# Editing a minibinder against a YEATS domain

A tyrosine set in a loop, just ahead of a strand, is the landmark of this site on the target, a YEATS domain-containing protein from Bilateria. Neighbouring loops and strands offer a mixture of aromatic, aliphatic and charged side chains.

Target sequence: MSVVVKIELGHNAIEKDKPTKEGYTHDWNVFVRGPNGCAIEHFIEKVVFHLHESFPKPKRVKKEPPYSVAESGYAGFTMPIDVYFRTKEEPKKVKYIYDLYLRVGHAVNNIRLEKLTFQNPLEDFRKKLLLAGGVNILNYAFPLYSEMHYLPLGPIFTKNA

The binder is a 63-residue minibinder with both strand and helical structure.

Starting sequence: MIEIRRLVYSDDGRTVDVSFWFDLENGGRLALVVFLPATYTEAEMLRAAEPQERRLNALARAQ

Co-folded model of the target and the binder:
């Protein structure tokens, strides 16, 4: 029995009326959240946002909702985001590479849906996944090569036994 | 140096979001998305990004 749960990675960015003295042209925030307000904190231990090296204290750790970082900047960058699970089993986390892009002259409101499949999770972790809006599914034997194009680009996690 | 990394055309096909990488004089790499008419060629897109390249290099030099 597997459990599928969904999370949203995303960001908003808006151009300032005038650049700051430092040349910052935009305000942005990046986030990890549950779709439709799902309480993903039940299965997520913490989220780590790795900002560009130009930011002070670029490793930003959020141990509780909202898992979000707000900053000002003058350009986009690629942001590693680590999502840690409340599990005793491997894997303890998933790493995403998030494209934190800024648009010149226009706002950004971007949401990237990620699907996580945990195969045969231990009962304690299964309960946390279900509380977070996870859904039990049957383990498939693969008729599924043709359907892989339609799955979200999310990791599938298996129990190390 | 300016590199086009991705093109995303609007639903009506009239505009394009062009994602650029900027390799700066100081060796850094930064990114911007510029909103342009869909009629632009790649050469026109690269030229349209030149003011942003100048701005980003100027900011890097002031550091």

All structures and outcomes here come from computation, so measurements at the bench could tell a different story. Each trial edits the running best, initially the starting design, and edits are carried forward only when they improve on it.

## Trial 1: R55P

Proline replaces Arg55 in the binder's helix. The starting design cannot be placed reliably on the target, so the arginine has no assigned partners. Predicted binding is reduced, and the variant's placement is also uncertain. Proline lacks the backbone NH that helical hydrogen bonding needs, so it may disturb the binder's own fold.

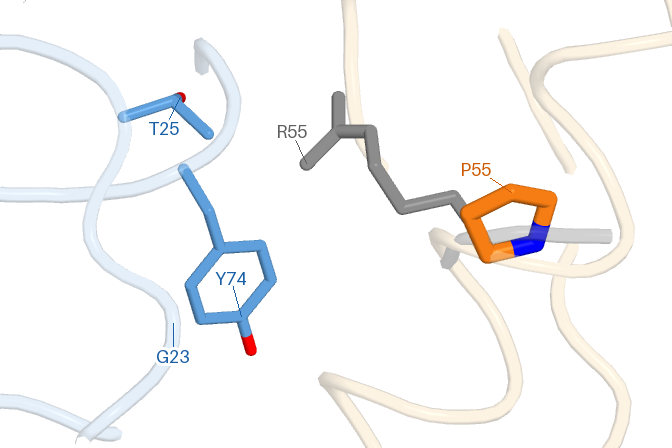
R55P near target Gly23, Thr25 and Tyr74, with the old side chain in gray, the new one in orange and target residues in blue. The close-ups each come from a single predicted structure, whose polar contacts are dashed; the text follows the consensus of the predictions, so the two can differ.

## Trial 2: V33W

Val33, in the binder's third strand and without defined contacts, becomes tryptophan. The variant is expected to be a weaker binder than the start. No dependable binding arrangement emerges, so the idea that the large indole ring crowds its surroundings remains a guess.

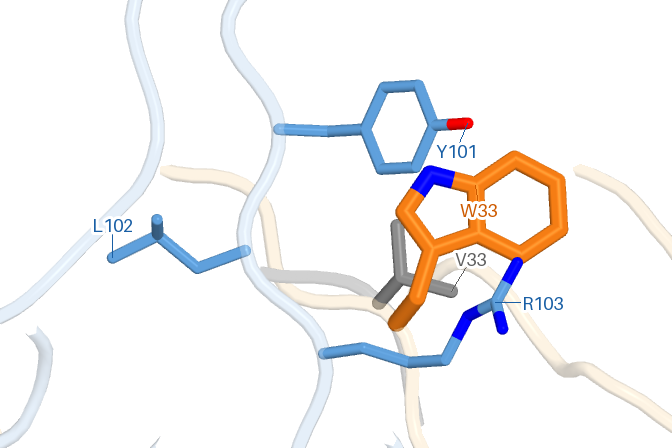
V33W beside target Tyr101, Leu102 and Arg103.

## Trial 3: R5Y

In the binder's first strand, Arg5, whose partners are likewise unknown, gives way to tyrosine. Predicted binding is essentially unchanged. Exchanging a positive charge for an aromatic ring leaves the binder's position unresolved, and the start remains the running best.

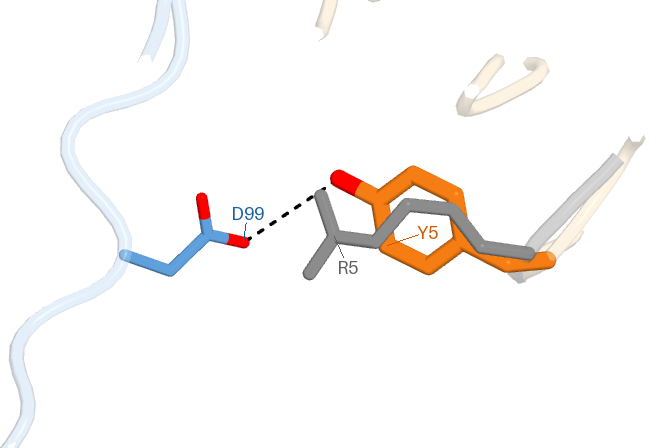
R5Y shown with target Asp99.

## Trial 4: V33M+F35I

Two residues of the binder's third strand change together, Val33 to methionine and Phe35 to isoleucine. Neither has contacts that can be trusted. Predicted affinity stays about level. Both positions remain hydrophobic and the complex remains poorly defined; the edits could be individually neutral or could offset each other.

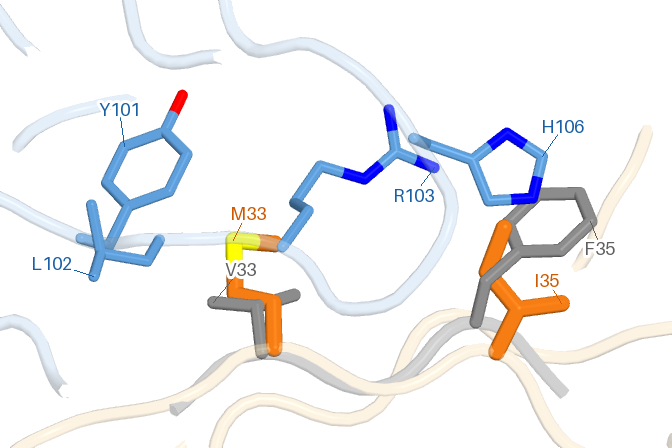
V33M+F35I with target Tyr101, Leu102, Arg103 and His106.

## Trial 5: D17A+L30R

Binder Asp17, in the second strand, becomes alanine, while Leu30, in the third, becomes arginine. Their original contacts are undetermined. Predicted affinity decreases, again without a reliable placement. Removing an acid or putting a charge at a hydrophobic position might each be costly, but the pair does not tell us which matters.

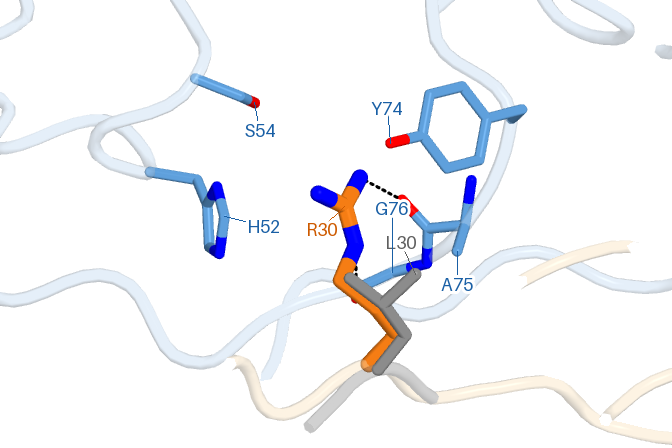
The L30R edit among target His52, Ser54, Tyr74, Ala75 and Gly76.

## Trial 6: D17N

Binder Asp17, still without a known partner, now changes alone to asparagine, which has a similar shape and no charge. Predicted binding is reduced, and the starting design stays in place. The variant offers no trustworthy contacts to explain the loss.

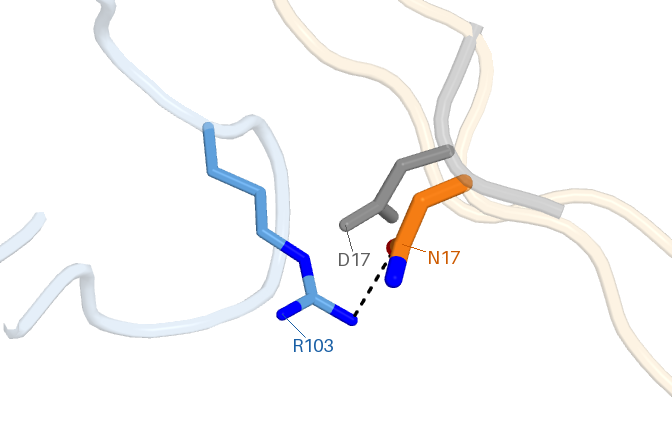
D17N shown with target Arg103.

## Trial 7: A31N

Ala31, a small residue in the binder's third strand with no established contacts, becomes asparagine. The modelled interface improves, and A31N is carried forward.

The binder now has a well-defined position. The backbone of Asn31 hydrogen-bonds to the backbone of target Gly76, and the residue also rests against Gly76 and Tyr101 and forms a hydrogen bond to Asp99. Alanine could supply the same backbone groups, so the advantage probably comes from the amide side chain, which may hold the strand in register.

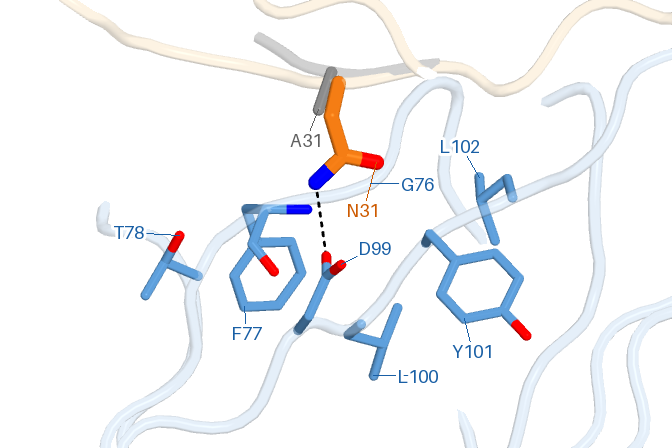
A31N amid target Gly76, Phe77, Thr78 and Asp99 through Leu102.

## Trial 8: L32V

The next binder residue, Leu32, lies against target Ala75 and is shortened to valine. Predicted affinity decreases relative to the running best. Val32 only grazes target Ala75, Leu102 and Val104. Although valine generally suits strands, it seems too short to fill this space as leucine does.

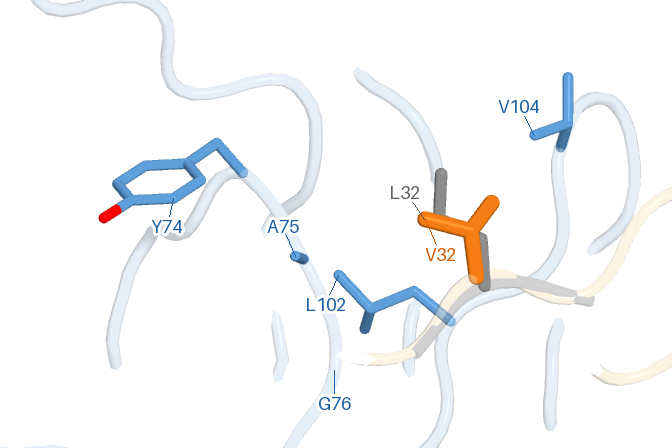
L32V with target Tyr74, Ala75, Gly76, Leu102 and Val104.

## Trial 9: R6A

Arg6, in the binder's first strand, makes marginal contact with target Asp99 and is trimmed to alanine. Predicted binding is about the same, so the edit is not kept. Ala6 has no persistent target partner. Opposite charges near each other can look important, but this pair apparently contributes little.

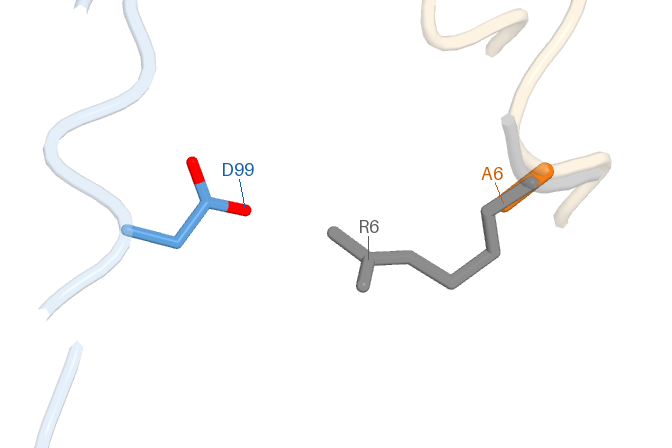
R6A shown with target Asp99.

## Trial 10: N31F

Phenylalanine replaces binder Asn31, which hydrogen-bonds to target Gly76 and Asp99 and sits against Tyr101. The modelled interface deteriorates sharply, and the binder can no longer be placed with confidence. The ring cannot reproduce the amide's hydrogen bonding, and it is probably too bulky for a spot where the two backbones come so close.

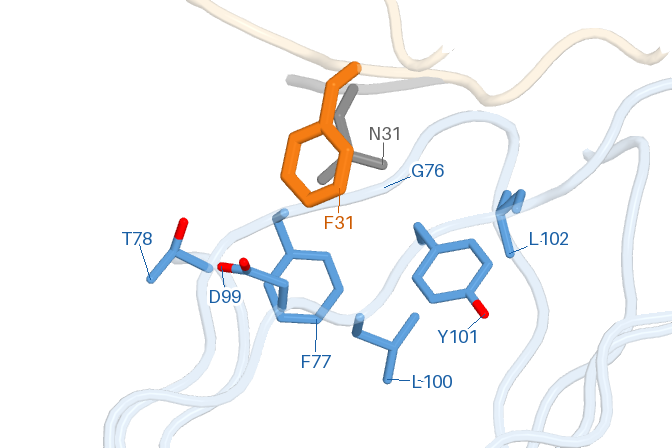
N31F amid target Gly76, Phe77, Thr78 and Asp99 through Leu102.

## Trial 11: Q52Y

Gln52, in the binder's helix, only brushes target Val104 and is changed to tyrosine. The result is expected to be a stronger binder, and Q52Y joins A31N in the running best.

Tyr52 settles against Val104, plausibly because a broad ring covers a hydrophobic side chain better than a flexible amide does. Elsewhere, binder Arg55 loses a hydrogen bond to the backbone of target Tyr74, so a net gain can include a local loss.

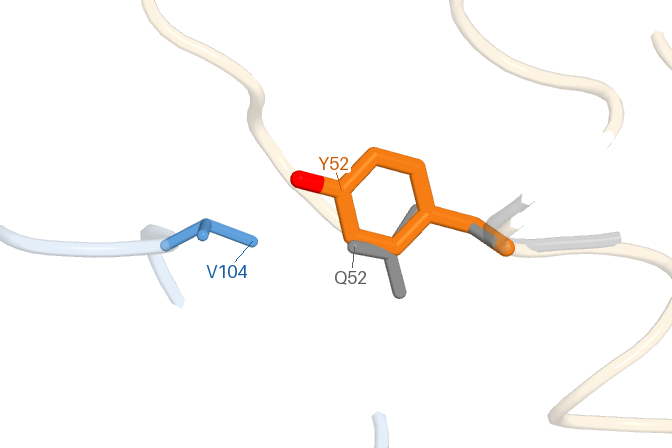
Q52Y beside target Val104.

## Trial 12: L32V

Valine again replaces binder Leu32, which still lies against target Ala75, this time with Tyr52 present. Predicted binding is greatly reduced, and no reliable arrangement of the complex remains. The direction matches trial 8 and again suggests a need for leucine's reach. The larger penalty hints that an edit's cost depends on the surrounding design, though the contacts do not show why.

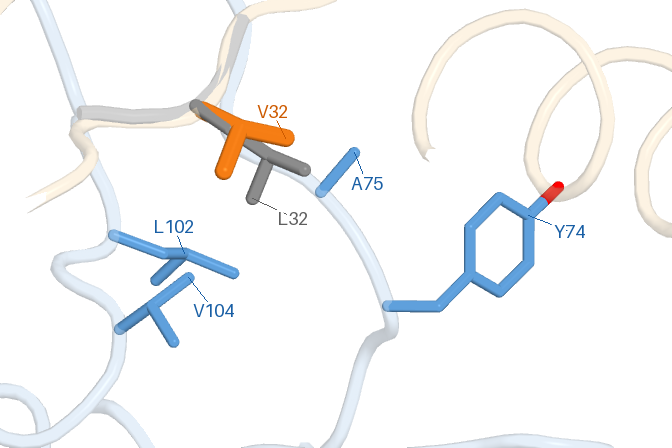
L32V with target Tyr74, Ala75, Leu102 and Val104.

## Trial 13: N31I+V34W

Binder Asn31, backbone-paired with target Gly76 and resting against Tyr101, becomes isoleucine. Binder Val34, in light contact with target Val104, becomes tryptophan. Predicted affinity decreases steeply, and the binder's position becomes uncertain. Losing asparagine is a reasonable suspect given trial 10, but the added bulk at position 34 could also be responsible.

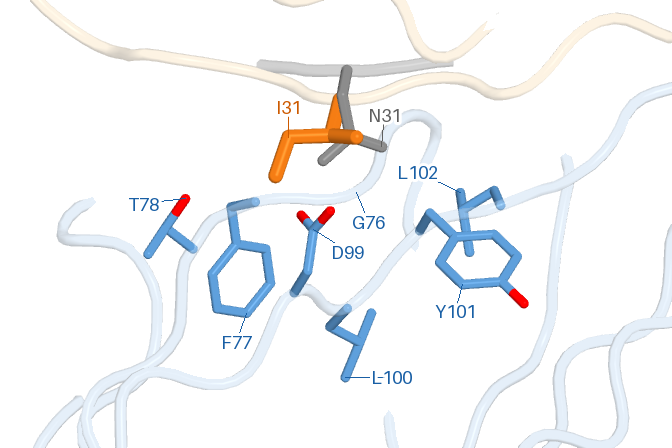
The N31I edit amid target Gly76, Phe77, Thr78 and Asp99 through Leu102.

## Trial 14: D17Y

In the running best, binder Asp17 forms a salt bridge with target Arg103. Tyrosine takes its place. Predicted binding is effectively unchanged, and aspartate stays.

Tyr17 makes no lasting target contact, but binder Phe35 now leans against Arg103, which may compensate for the missing bridge. Whereas D17N was unfavorable in the starting design, the negative charge appears dispensable in this variant.

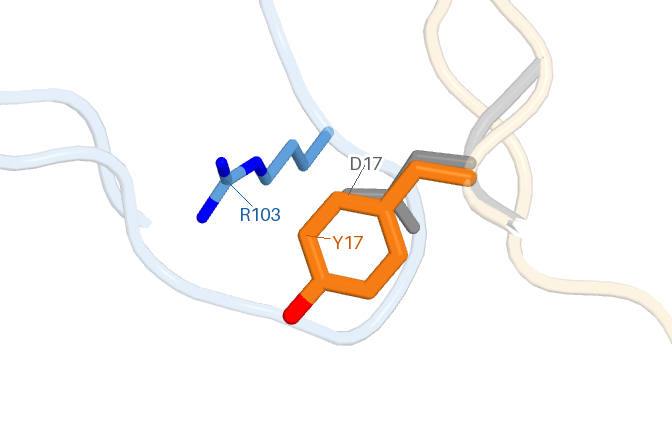
D17Y shown with target Arg103.

## Trial 15: G28S

Gly28, early in the binder's third strand, has only glancing contact with target His52 and becomes serine. Predicted affinity increases, and G28S is retained alongside A31N and Q52Y. Ser28 hydrogen-bonds to His52. A small hydroxyl group is a natural partner for a histidine ring, and it likely turns proximity into a specific interaction while adding little bulk.

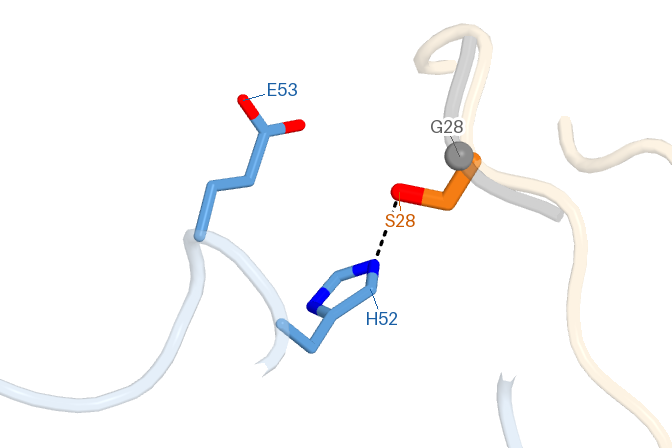
G28S near target His52 and Glu53.

## Trial 16: W21K+V33I

Trp21, in the binder's second strand, skims target Thr78 and becomes lysine. Binder Val33, which fits against target Tyr101 and Arg103 and shares backbone hydrogen bonds with Leu102 and Val104, becomes isoleucine. The modelled interface deteriorates, and neither edit is kept.

Lys21 has no steady partner, Ile33 preserves the valine's contacts, and binder Arg55 gains a hydrogen bond to the backbone of target Gly23. These changes do not readily explain the decline. Tryptophan may support the binder's fold, or isoleucine may fit less comfortably, but their effects cannot be separated.

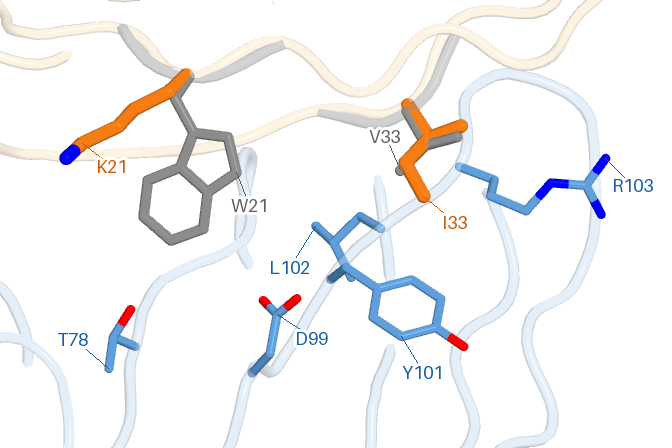
W21K+V33I with target Thr78, Asp99, Tyr101, Leu102 and Arg103.

## Trial 17: F35E+L56F

Phe35, in the binder's third strand, rests against target His106 and becomes glutamate. Leu56, in the binder's helix, lies against target Tyr74 and Ala75 and becomes phenylalanine. Predicted binding is improved, and both edits enter the running best.

Glu35 forms a salt bridge with target Arg103 and a hydrogen bond to His106, while Phe56 keeps the leucine's partners. Binder Leu32 shifts from target Ala75 to Leu102, and binder Arg55 gains a hydrogen bond to the backbone of target Gly23. Charge pairing at one position and a broader aromatic surface at the other are both plausible benefits, but neither edit is tested alone.

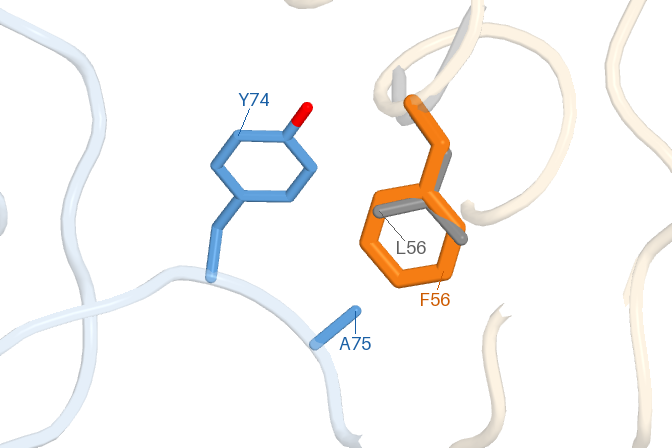
The L56F edit beside target Tyr74 and Ala75.

## The overall best design

The best design carries G28S+A31N+F35E+Q52Y+L56F. It is expected to be a far stronger binder than the start, and its interface is predicted with confidence.

Final sequence: MIEIRRLVYSDDGRTVDVSFWFDLENGSRLNLVVELPATYTEAEMLRAAEPYERRFNALARAQ

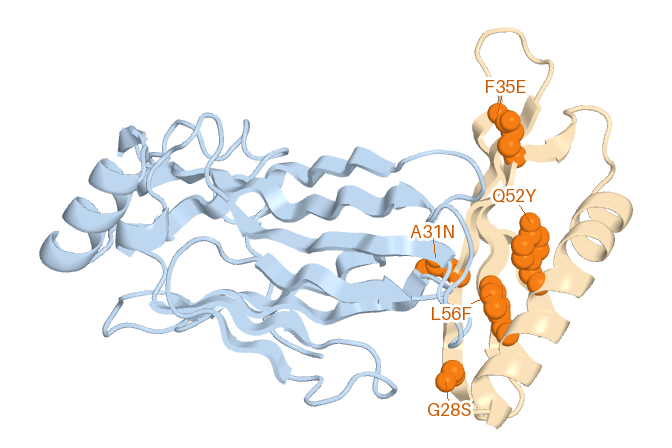
The whole final complex, with the target in pale blue, the binder in pale orange and side chains that differ from the start as orange spheres.

## What this target wants from a binder

The predictions favor a binder strand that pairs with the target's backbone, through position 31 at target Gly76 and position 33 at target Leu102 and Val104. Asparagine is the preferred residue among those tried at 31, where it also reaches target Asp99. No variant improves on valine at 33, and leucines at 30 and 32 supply hydrophobic contact.

Toward the ends of that strand, the favored design is polar. Binder Ser28 meets target His52, Glu35 meets target Arg103 and His106, and Asp17 on the adjacent strand also pairs with Arg103. From the binder's helix, aromatic side chains at 52 and 56 cover target Val104 and the Tyr74 loop, supported by Arg55 and Leu59 near target Gly23. The evidence for Glu35 and Phe56 applies only to the pair.

The predictions argue against large hydrophobic residues at binder position 31 and against shortening Leu32. With less structural support, they also discourage tryptophan at 33, asparagine at 17 and proline at 55 in the helix.